# Mutating a helical minibinder against a GRAM domain-containing protein

The binder covered a patch of β-strands and neighboring loops, with both hydrophobic and polar side chains, on a GRAM domain-containing protein from unclassified Candidatus Peregrinibacteria.

Target sequence: MATKFELQQDENLLREEMVSYIKSKLHVQFGQMYLTTKRLVWSKNPNIFFGLIGMLFQALRGGVVFDIPLNDIASYENAQYGLNKKVLGIKLRDGTDLKFALSSKYEEWEQAFKSAGK

The starting design was a three-helix minibinder of 66 residues: NKLLEKEYEKKEDDFIRIILYMLLSGAKKDEKLYEKVLKDLMEDQPERMRKKIMKFYEEVKKELNQ

The two are predicted to dock like this:
Amino acid sequence: MATKFELQQDENLLREEMVSYIKSKLHVQFGQMYLTTKRLVWSKNPNIFFGLIGMLFQALRGGVVFDIPLNDIASYENAQYGLNKKVLGIKLRDGTDLKFALSSKYEEWEQAFKSAGK
Amino acid sequence: NKLLEKEYEKKEDDFIRIILYMLLSGAKKDEKLYEKVLKDLMEDQPERMRKKIMKFYEEVKKELNQ
Repeated sequence: MATKFELQQDENLLREEMVSYIKSKLHVQFGQMYLTTKRLVWSKNPNIFFGLIGMLFQALRGGVVFDIPLNDIASYENAQYGLNKKVLGIKLRDGTDLKFALSSKYEEWEQAFKSAGK
Repeated sequence: NKLLEKEYEKKEDDFIRIILYMLLSGAKKDEKLYEKVLKDLMEDQPERMRKKIMKFYEEVKKELNQ
């Protein structure tokens, strides 16, 4: 059963973007990344092309794979994958390393993390 | 709204192409790896995305194999 992403009462969405999860070499999954005032969420199967700000896309989002409280993120960096230099590297406090191919410049995500207190 | 939709579709198309280029160039013209990359990318995608992925897969593969 796919986990549904819903904002909590005191939670605000800071950034939303098409982002691919780099699962392993040559194995990448398209999805959507959300940064909120509380957490970083990545969902595969963004069924809605029109997943812009609004109530409708909240009801249609299934397939949450990562739901990471901001306090669990030890660090983030501009990583690289082959020739692709628009890669977000996330290191969790438990030692987990995650990599995501971005559709925007890394600096936009960097500023979004800073606005979330990271 | 229609202008924002066009901008989003162009951004989506560009992103799909970038991802395919990244992956297929890494597969080093191995046709079995190409097919695995395509299969993995299409997994759990809606029909609209599967069609776009297939279209751009053929385009990028052709560019890399000439």

All structures and binding effects described here were inferred by computation rather than observed. Each variant was built from, and compared with, the parent sequence, meaning the best design up to that point.

## L41Y and R48A

Binding after L41Y and R48A was predicted to be much weaker. In the parent, L41 on helix 2 lay against target V28 and F30, while R48 on helix 3 had no lasting contact. The variant could not be placed reliably on the target. A larger, more polar tyrosine may have fitted this hydrophobic spot poorly, although R48A could also have contributed.

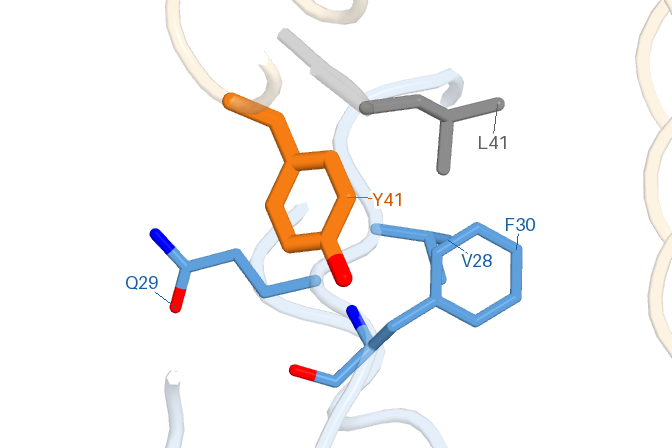
L41Y overlaid on the parent pose near target V28, Q29 and F30, with the old side chain gray, the new one orange and target residues blue. Each close-up shows one of several predicted models, with close polar atoms joined by dashes; the text follows the consensus of the predictions, so the two can differ.

## M22D, G26M and D44E

Modeled together, M22D, G26M and D44E appeared to impair binding severely, leaving no dependable pose. On helix 1, M22 had rested on target Y81 and N84, and G26 had grazed target L26. The binder's loop residue D44 had formed a salt bridge with target K44 and a backbone hydrogen bond to target N45. Aspartate in place of methionine plausibly put a charge where a nonpolar surface was needed.

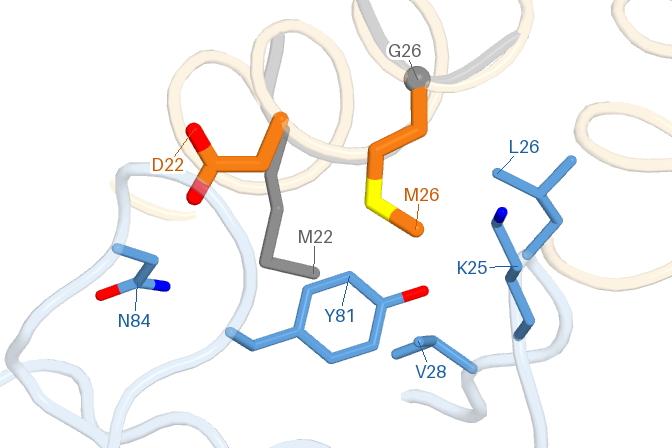
M22D and G26M overlaid on the parent pose near target K25, L26, V28, Y81 and N84.

## E12Q, A27L and D44E

Carrying E12Q, A27L and D44E, the modeled complex appeared far less stable than the parent's, and its arrangement was uncertain. On helix 1, E12 had leaned on target M18, and A27 had only brushed target L26. Glutamate at binder position 44 kept the charge but added a methylene group, perhaps misaligning the salt bridge. Neither D44E variant isolated that mutation.

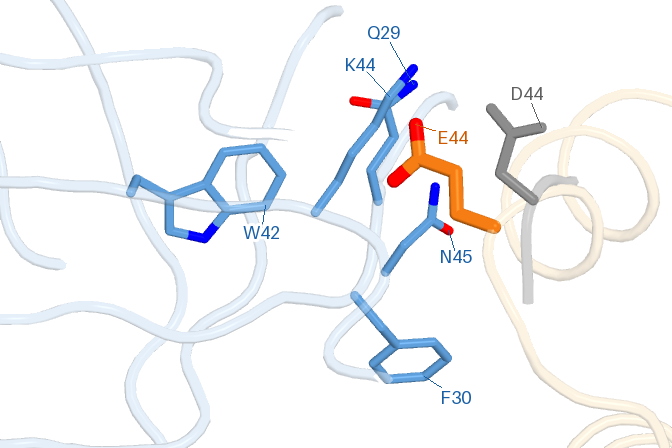
D44E overlaid on the parent pose near target Q29, F30, W42, K44 and N45.

## E5D, L23N and Q45M

Introducing E5D, L23N and Q45M sharply lowered the predicted affinity, and no credible pose emerged. Binder E5 had touched target F50, and loop residue Q45 had skimmed target F30 and N45. L23, on helix 1, had covered target L26 and V28. Asparagine there was a likely liability, because burying an amide against aliphatic side chains leaves its hydrogen bonds unsatisfied.

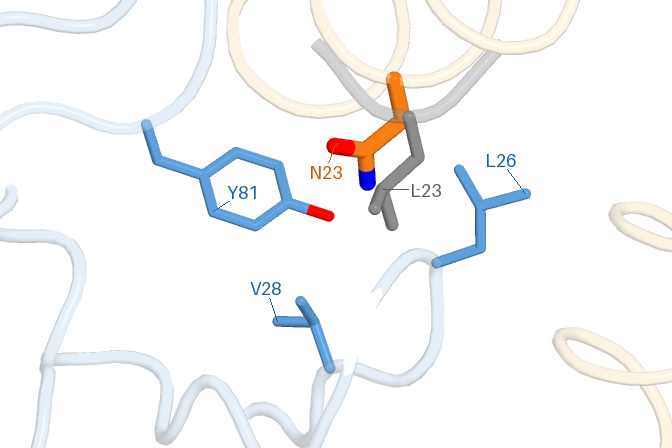
L23N overlaid on the parent pose near target L26, V28 and Y81.

## E43R and I53T

Binding after E43R and I53T was expected to be far weaker, with no trustworthy model of the complex. Binder loop residue E43 had made only glancing contact with target N45. I53, on helix 3, had joined binder F15, I16, I19, L41 and M49 around target F30. The smaller, polar threonine may have loosened this cluster, though the charge reversal could also have mattered.

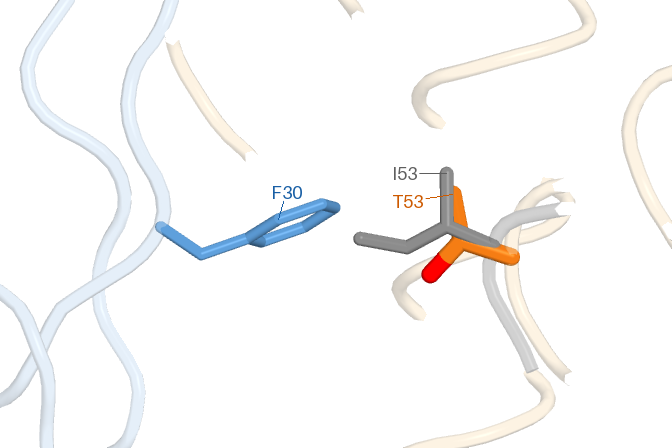
I53T overlaid on the parent pose beside target F30.

## L23K, L41T and D44Q

When L23K, L41T and D44Q were modeled, they appeared to impair binding greatly, and the binder's position became uncertain. Both leucines flanking target V28 had turned polar, and neutral glutamine could not form a salt bridge with target K44. Any of these changes might have been responsible.

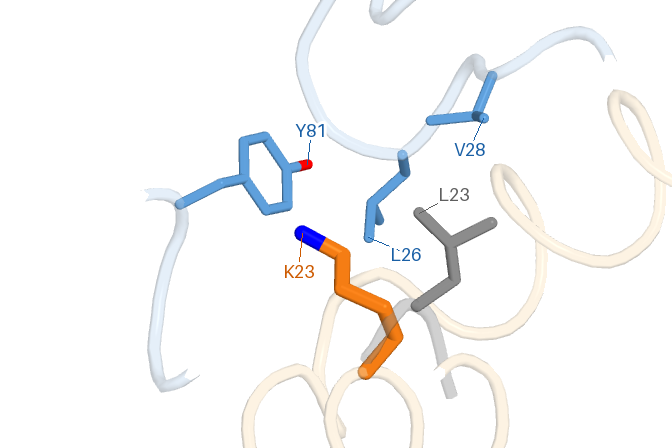
L23K overlaid on the parent pose near target L26, V28 and Y81.

## I19L, L23K and D44T

With I19L, L23K and D44T, the predicted complex looked much less stable and lacked a well-defined pose. Leucine preserved the hydrophobic character of binder I19, on helix 1 against target F30, but changed its branching. The likelier costs were the lysine facing target L26 and V28 and the loss of the charge opposite target K44.

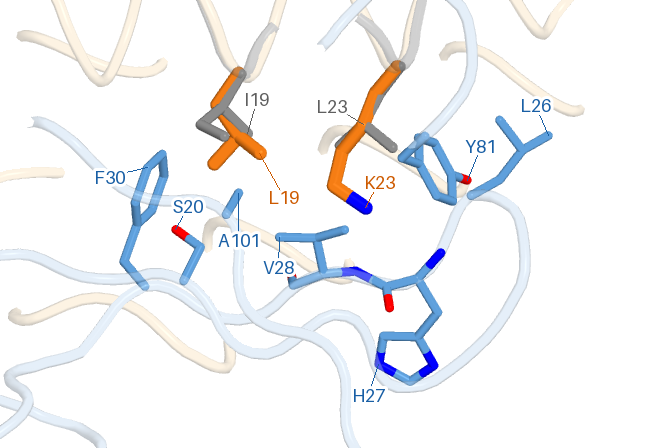
I19L and L23K overlaid on the parent pose near target L26, V28, F30 and Y81.

## M22V and L23W

Introducing M22V and L23W lowered the computed affinity steeply, with no reliable placement of the binder. Both residues remained hydrophobic, which suggested that shape also mattered. Valine is short and favors helices less than methionine, so it may have failed to reach target Y81. Tryptophan may have been too bulky beside target L26 and V28.

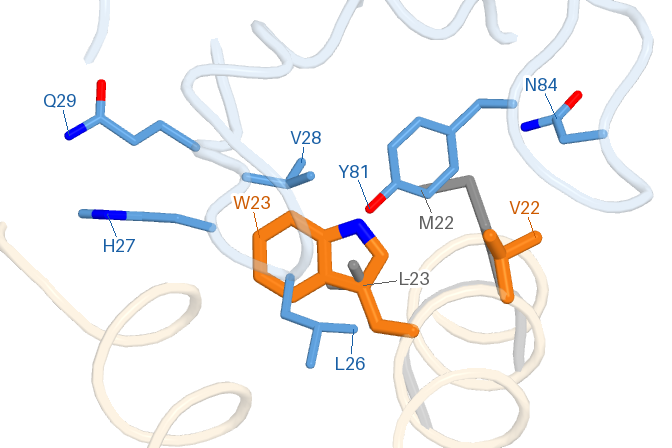
M22V and L23W overlaid on the parent pose near target L26, V28, Y81 and N84.

## E9A, D40E and I53L

Binding after E9A, D40E and I53L was predicted to be much weaker, and the pose was unresolved. Binder E9 had no persistent contact, D40 on helix 2 had rested against target H27, and I53 had met target F30. Lengthening the acid or rebranching the isoleucine may have spoiled a close fit, but the contacts did not explain so large a loss.

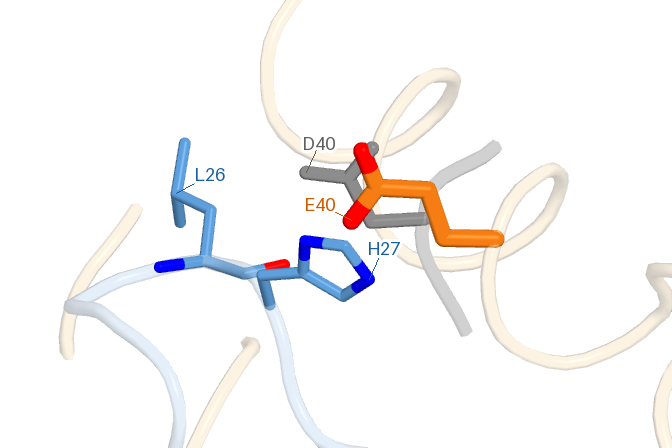
D40E near target L26 and H27.

## F15Y and G26A

Modeled as a pair, F15Y and G26A appeared to enhance binding. F15, on helix 1, had lain among target M18, V19, S20, F30, A101, L102 and S103. Tyrosine kept the packing against M18, F30, L102 and S103, and added hydrogen bonds to S20 and to the backbones of S20 and A101. Binder A26, like the glycine, scarcely reached target L26, but alanine generally stabilizes helices. Either mutation could have supplied the gain, which came despite binder Y8 losing contact with target M18. This variant became the parent sequence.

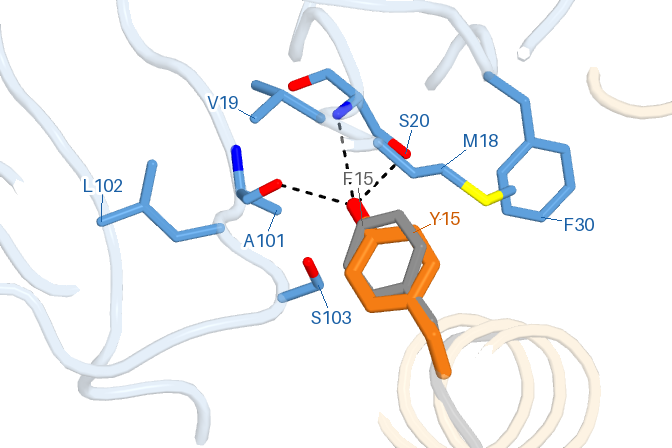
F15Y among target M18, V19, S20, F30, A101, L102 and S103.

## Y15I, V37L and Q45W

Carrying Y15I, V37L and Q45W, the modeled complex appeared far less stable than the new parent's, with no convincing pose. Binder V37, on helix 2, had contacted target L26, and Q45 had hydrogen-bonded to the backbone of target F30. Isoleucine lacked the broad ring of Y15, while both other mutations added bulk, so several causes were plausible.

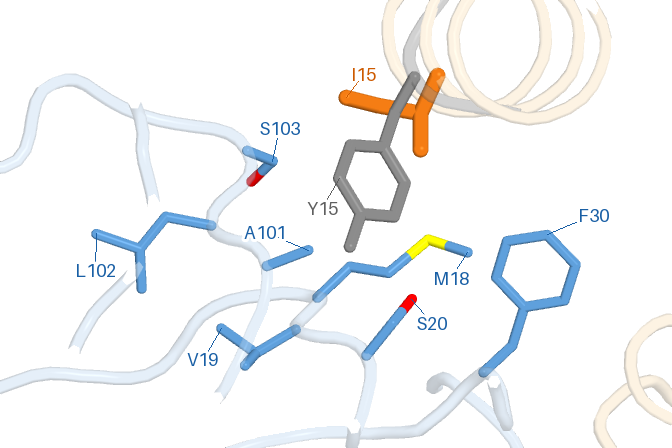
Y15I overlaid on the parent pose near target M18, S20, F30 and A101.

## E5K, I18E and D40N

Introducing E5K, I18E and D40N raised the predicted affinity. On helix 1, I18 had made no regular contact, whereas E18 formed a salt bridge with target K86. Binder N40 still rested on target H27 and gained a hydrogen bond to the backbone of target L26; unlike aspartate, asparagine has a side chain that can donate one. K5 lost the faint contact E5 had by then with target F49.

Elsewhere, binder A26 met target Y81 and binder E43 hydrogen-bonded to target H27, while Q45 lost its bond to target F30. The new polar contacts probably helped, though no mutation was tested alone. All three were carried into the parent sequence.

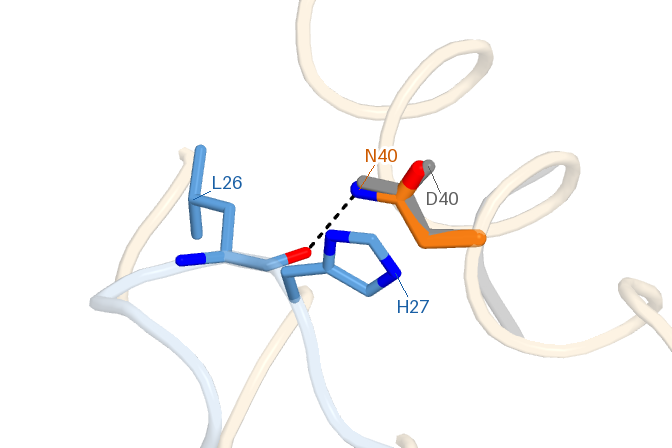
D40N beside target L26 and H27.

## L33K, Y34R and M42L

Binding after L33K, Y34R and M42L, all on helix 2, was computed to be far weaker, and no dependable pose remained. Only binder L33 had a steady contact, with target L26, a poor partner for a charged side chain. The other two mutations may have disturbed the binder's own fold.

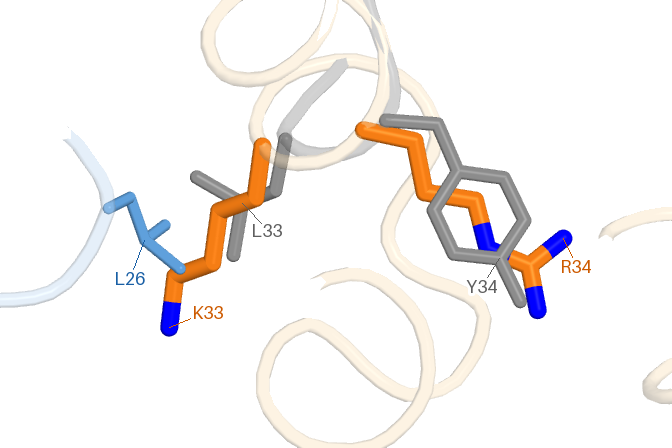
L33K and Y34R overlaid on the parent pose near target L26.

## N1S and Y15F

In the model, N1S and Y15F appeared to leave binding essentially unaffected. The binder's first residue had no stable contact in either form. Phenylalanine gave up the tyrosine's hydrogen bonds but recovered its earlier packing, including target V19, S20 and A101. The ring therefore seemed to matter more than the hydroxyl, and the earlier gain could not be assigned to those bonds alone. The parent was retained.

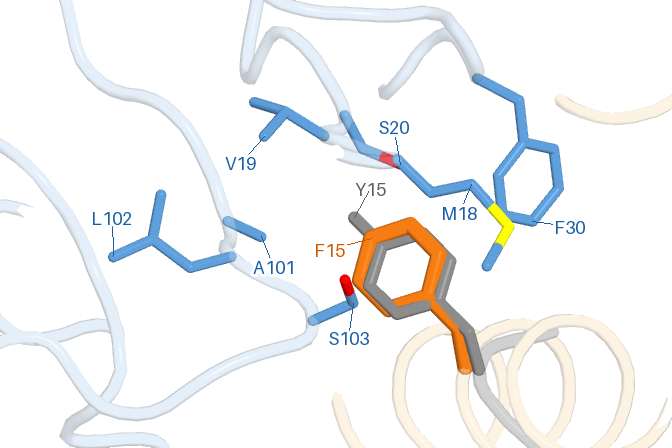
Y15F among target M18, V19, S20, F30, A101, L102 and S103.

## N1S, Y15F and L33K

Carrying N1S, Y15F and L33K, the predicted complex appeared less stable than the parent's. S1 and F15 behaved as in the preceding variant, so the loss pointed to L33K. Lysine still lay against target L26, but presumably made a poorer hydrophobic partner than leucine. This milder decline suggested that Y34R or M42L had added to the earlier one.

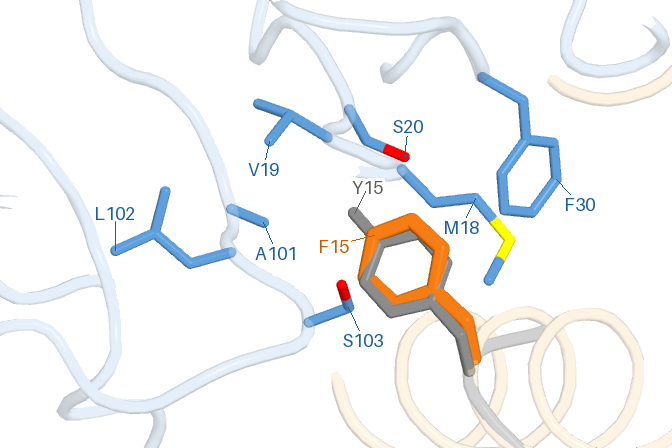
Y15F near target M18, S20, F30, A101 and S103.

## K6R and Y15L

Introducing K6R and Y15L greatly lowered the expected affinity, and the binder could not be positioned with confidence. K6R conserved the charge at a helix 1 position with no steady contact, making Y15L the likelier cause. Leucine, like isoleucine, probably could not span the surface covered by an aromatic ring.

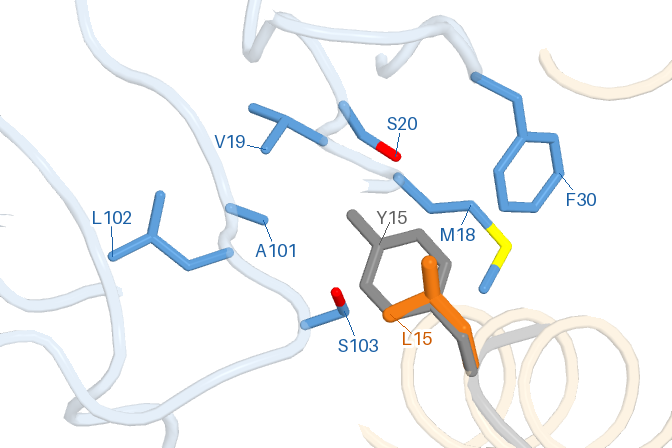
Y15L overlaid on the parent pose near target M18, S20, F30 and A101.

## N1S and S25P

Binding after N1S and S25P was predicted to be about the same. Neither binder position held a contact before or after. Proline often disrupts helices, but may have been tolerated because it sat near the end of helix 1. Binder M22 gained contact with target A101 and Q45 regained its bond to target F30, while the A26 contact with target Y81 and the E43 bond to target H27 disappeared. The parent was kept.

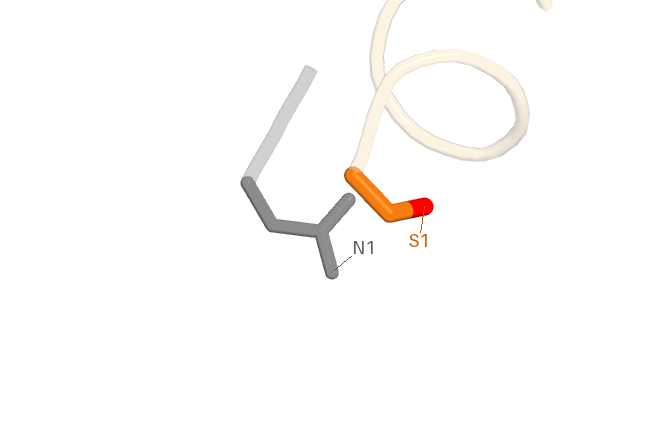
N1S, with no target residue close enough to be drawn.

## The resulting design

The best design carried E5K, F15Y, I18E, G26A and D40N. It was predicted to bind far better than the starting design, through a confidently modeled interface.

Its sequence was: NKLLKKEYEKKEDDYIREILYMLLSAAKKDEKLYEKVLKNLMEDQPERMRKKIMKFYEEVKKELNQ

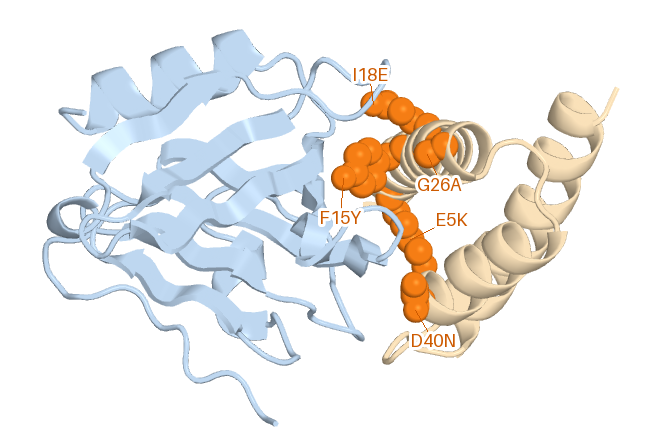
The final complex, with the target pale blue, the binder pale orange and side chains that differ from the start as orange spheres.

## What the target wants from a binder

The predictions favored an aromatic ring, tyrosine or phenylalanine, at binder position 15, over the strands bearing target M18, S20 and A101. They also favored closely fitted hydrophobic side chains: binder I16, I19, L41, M49 and I53 around target F30, L23, L33 and V37 against target L26, and M22 against target Y81.

Around this core, the preferred design placed binder acids E18 and D44 opposite target K86 and K44, an amide at binder position 40 by the backbone of target L26, and a small alanine at binder position 26.

The predictions argued against aliphatic residues at position 15, polar or bulkier replacements in the hydrophobic patch, and changes to D44. Because most of these mutations came in combination, they were better read as cautions than as rules for single positions.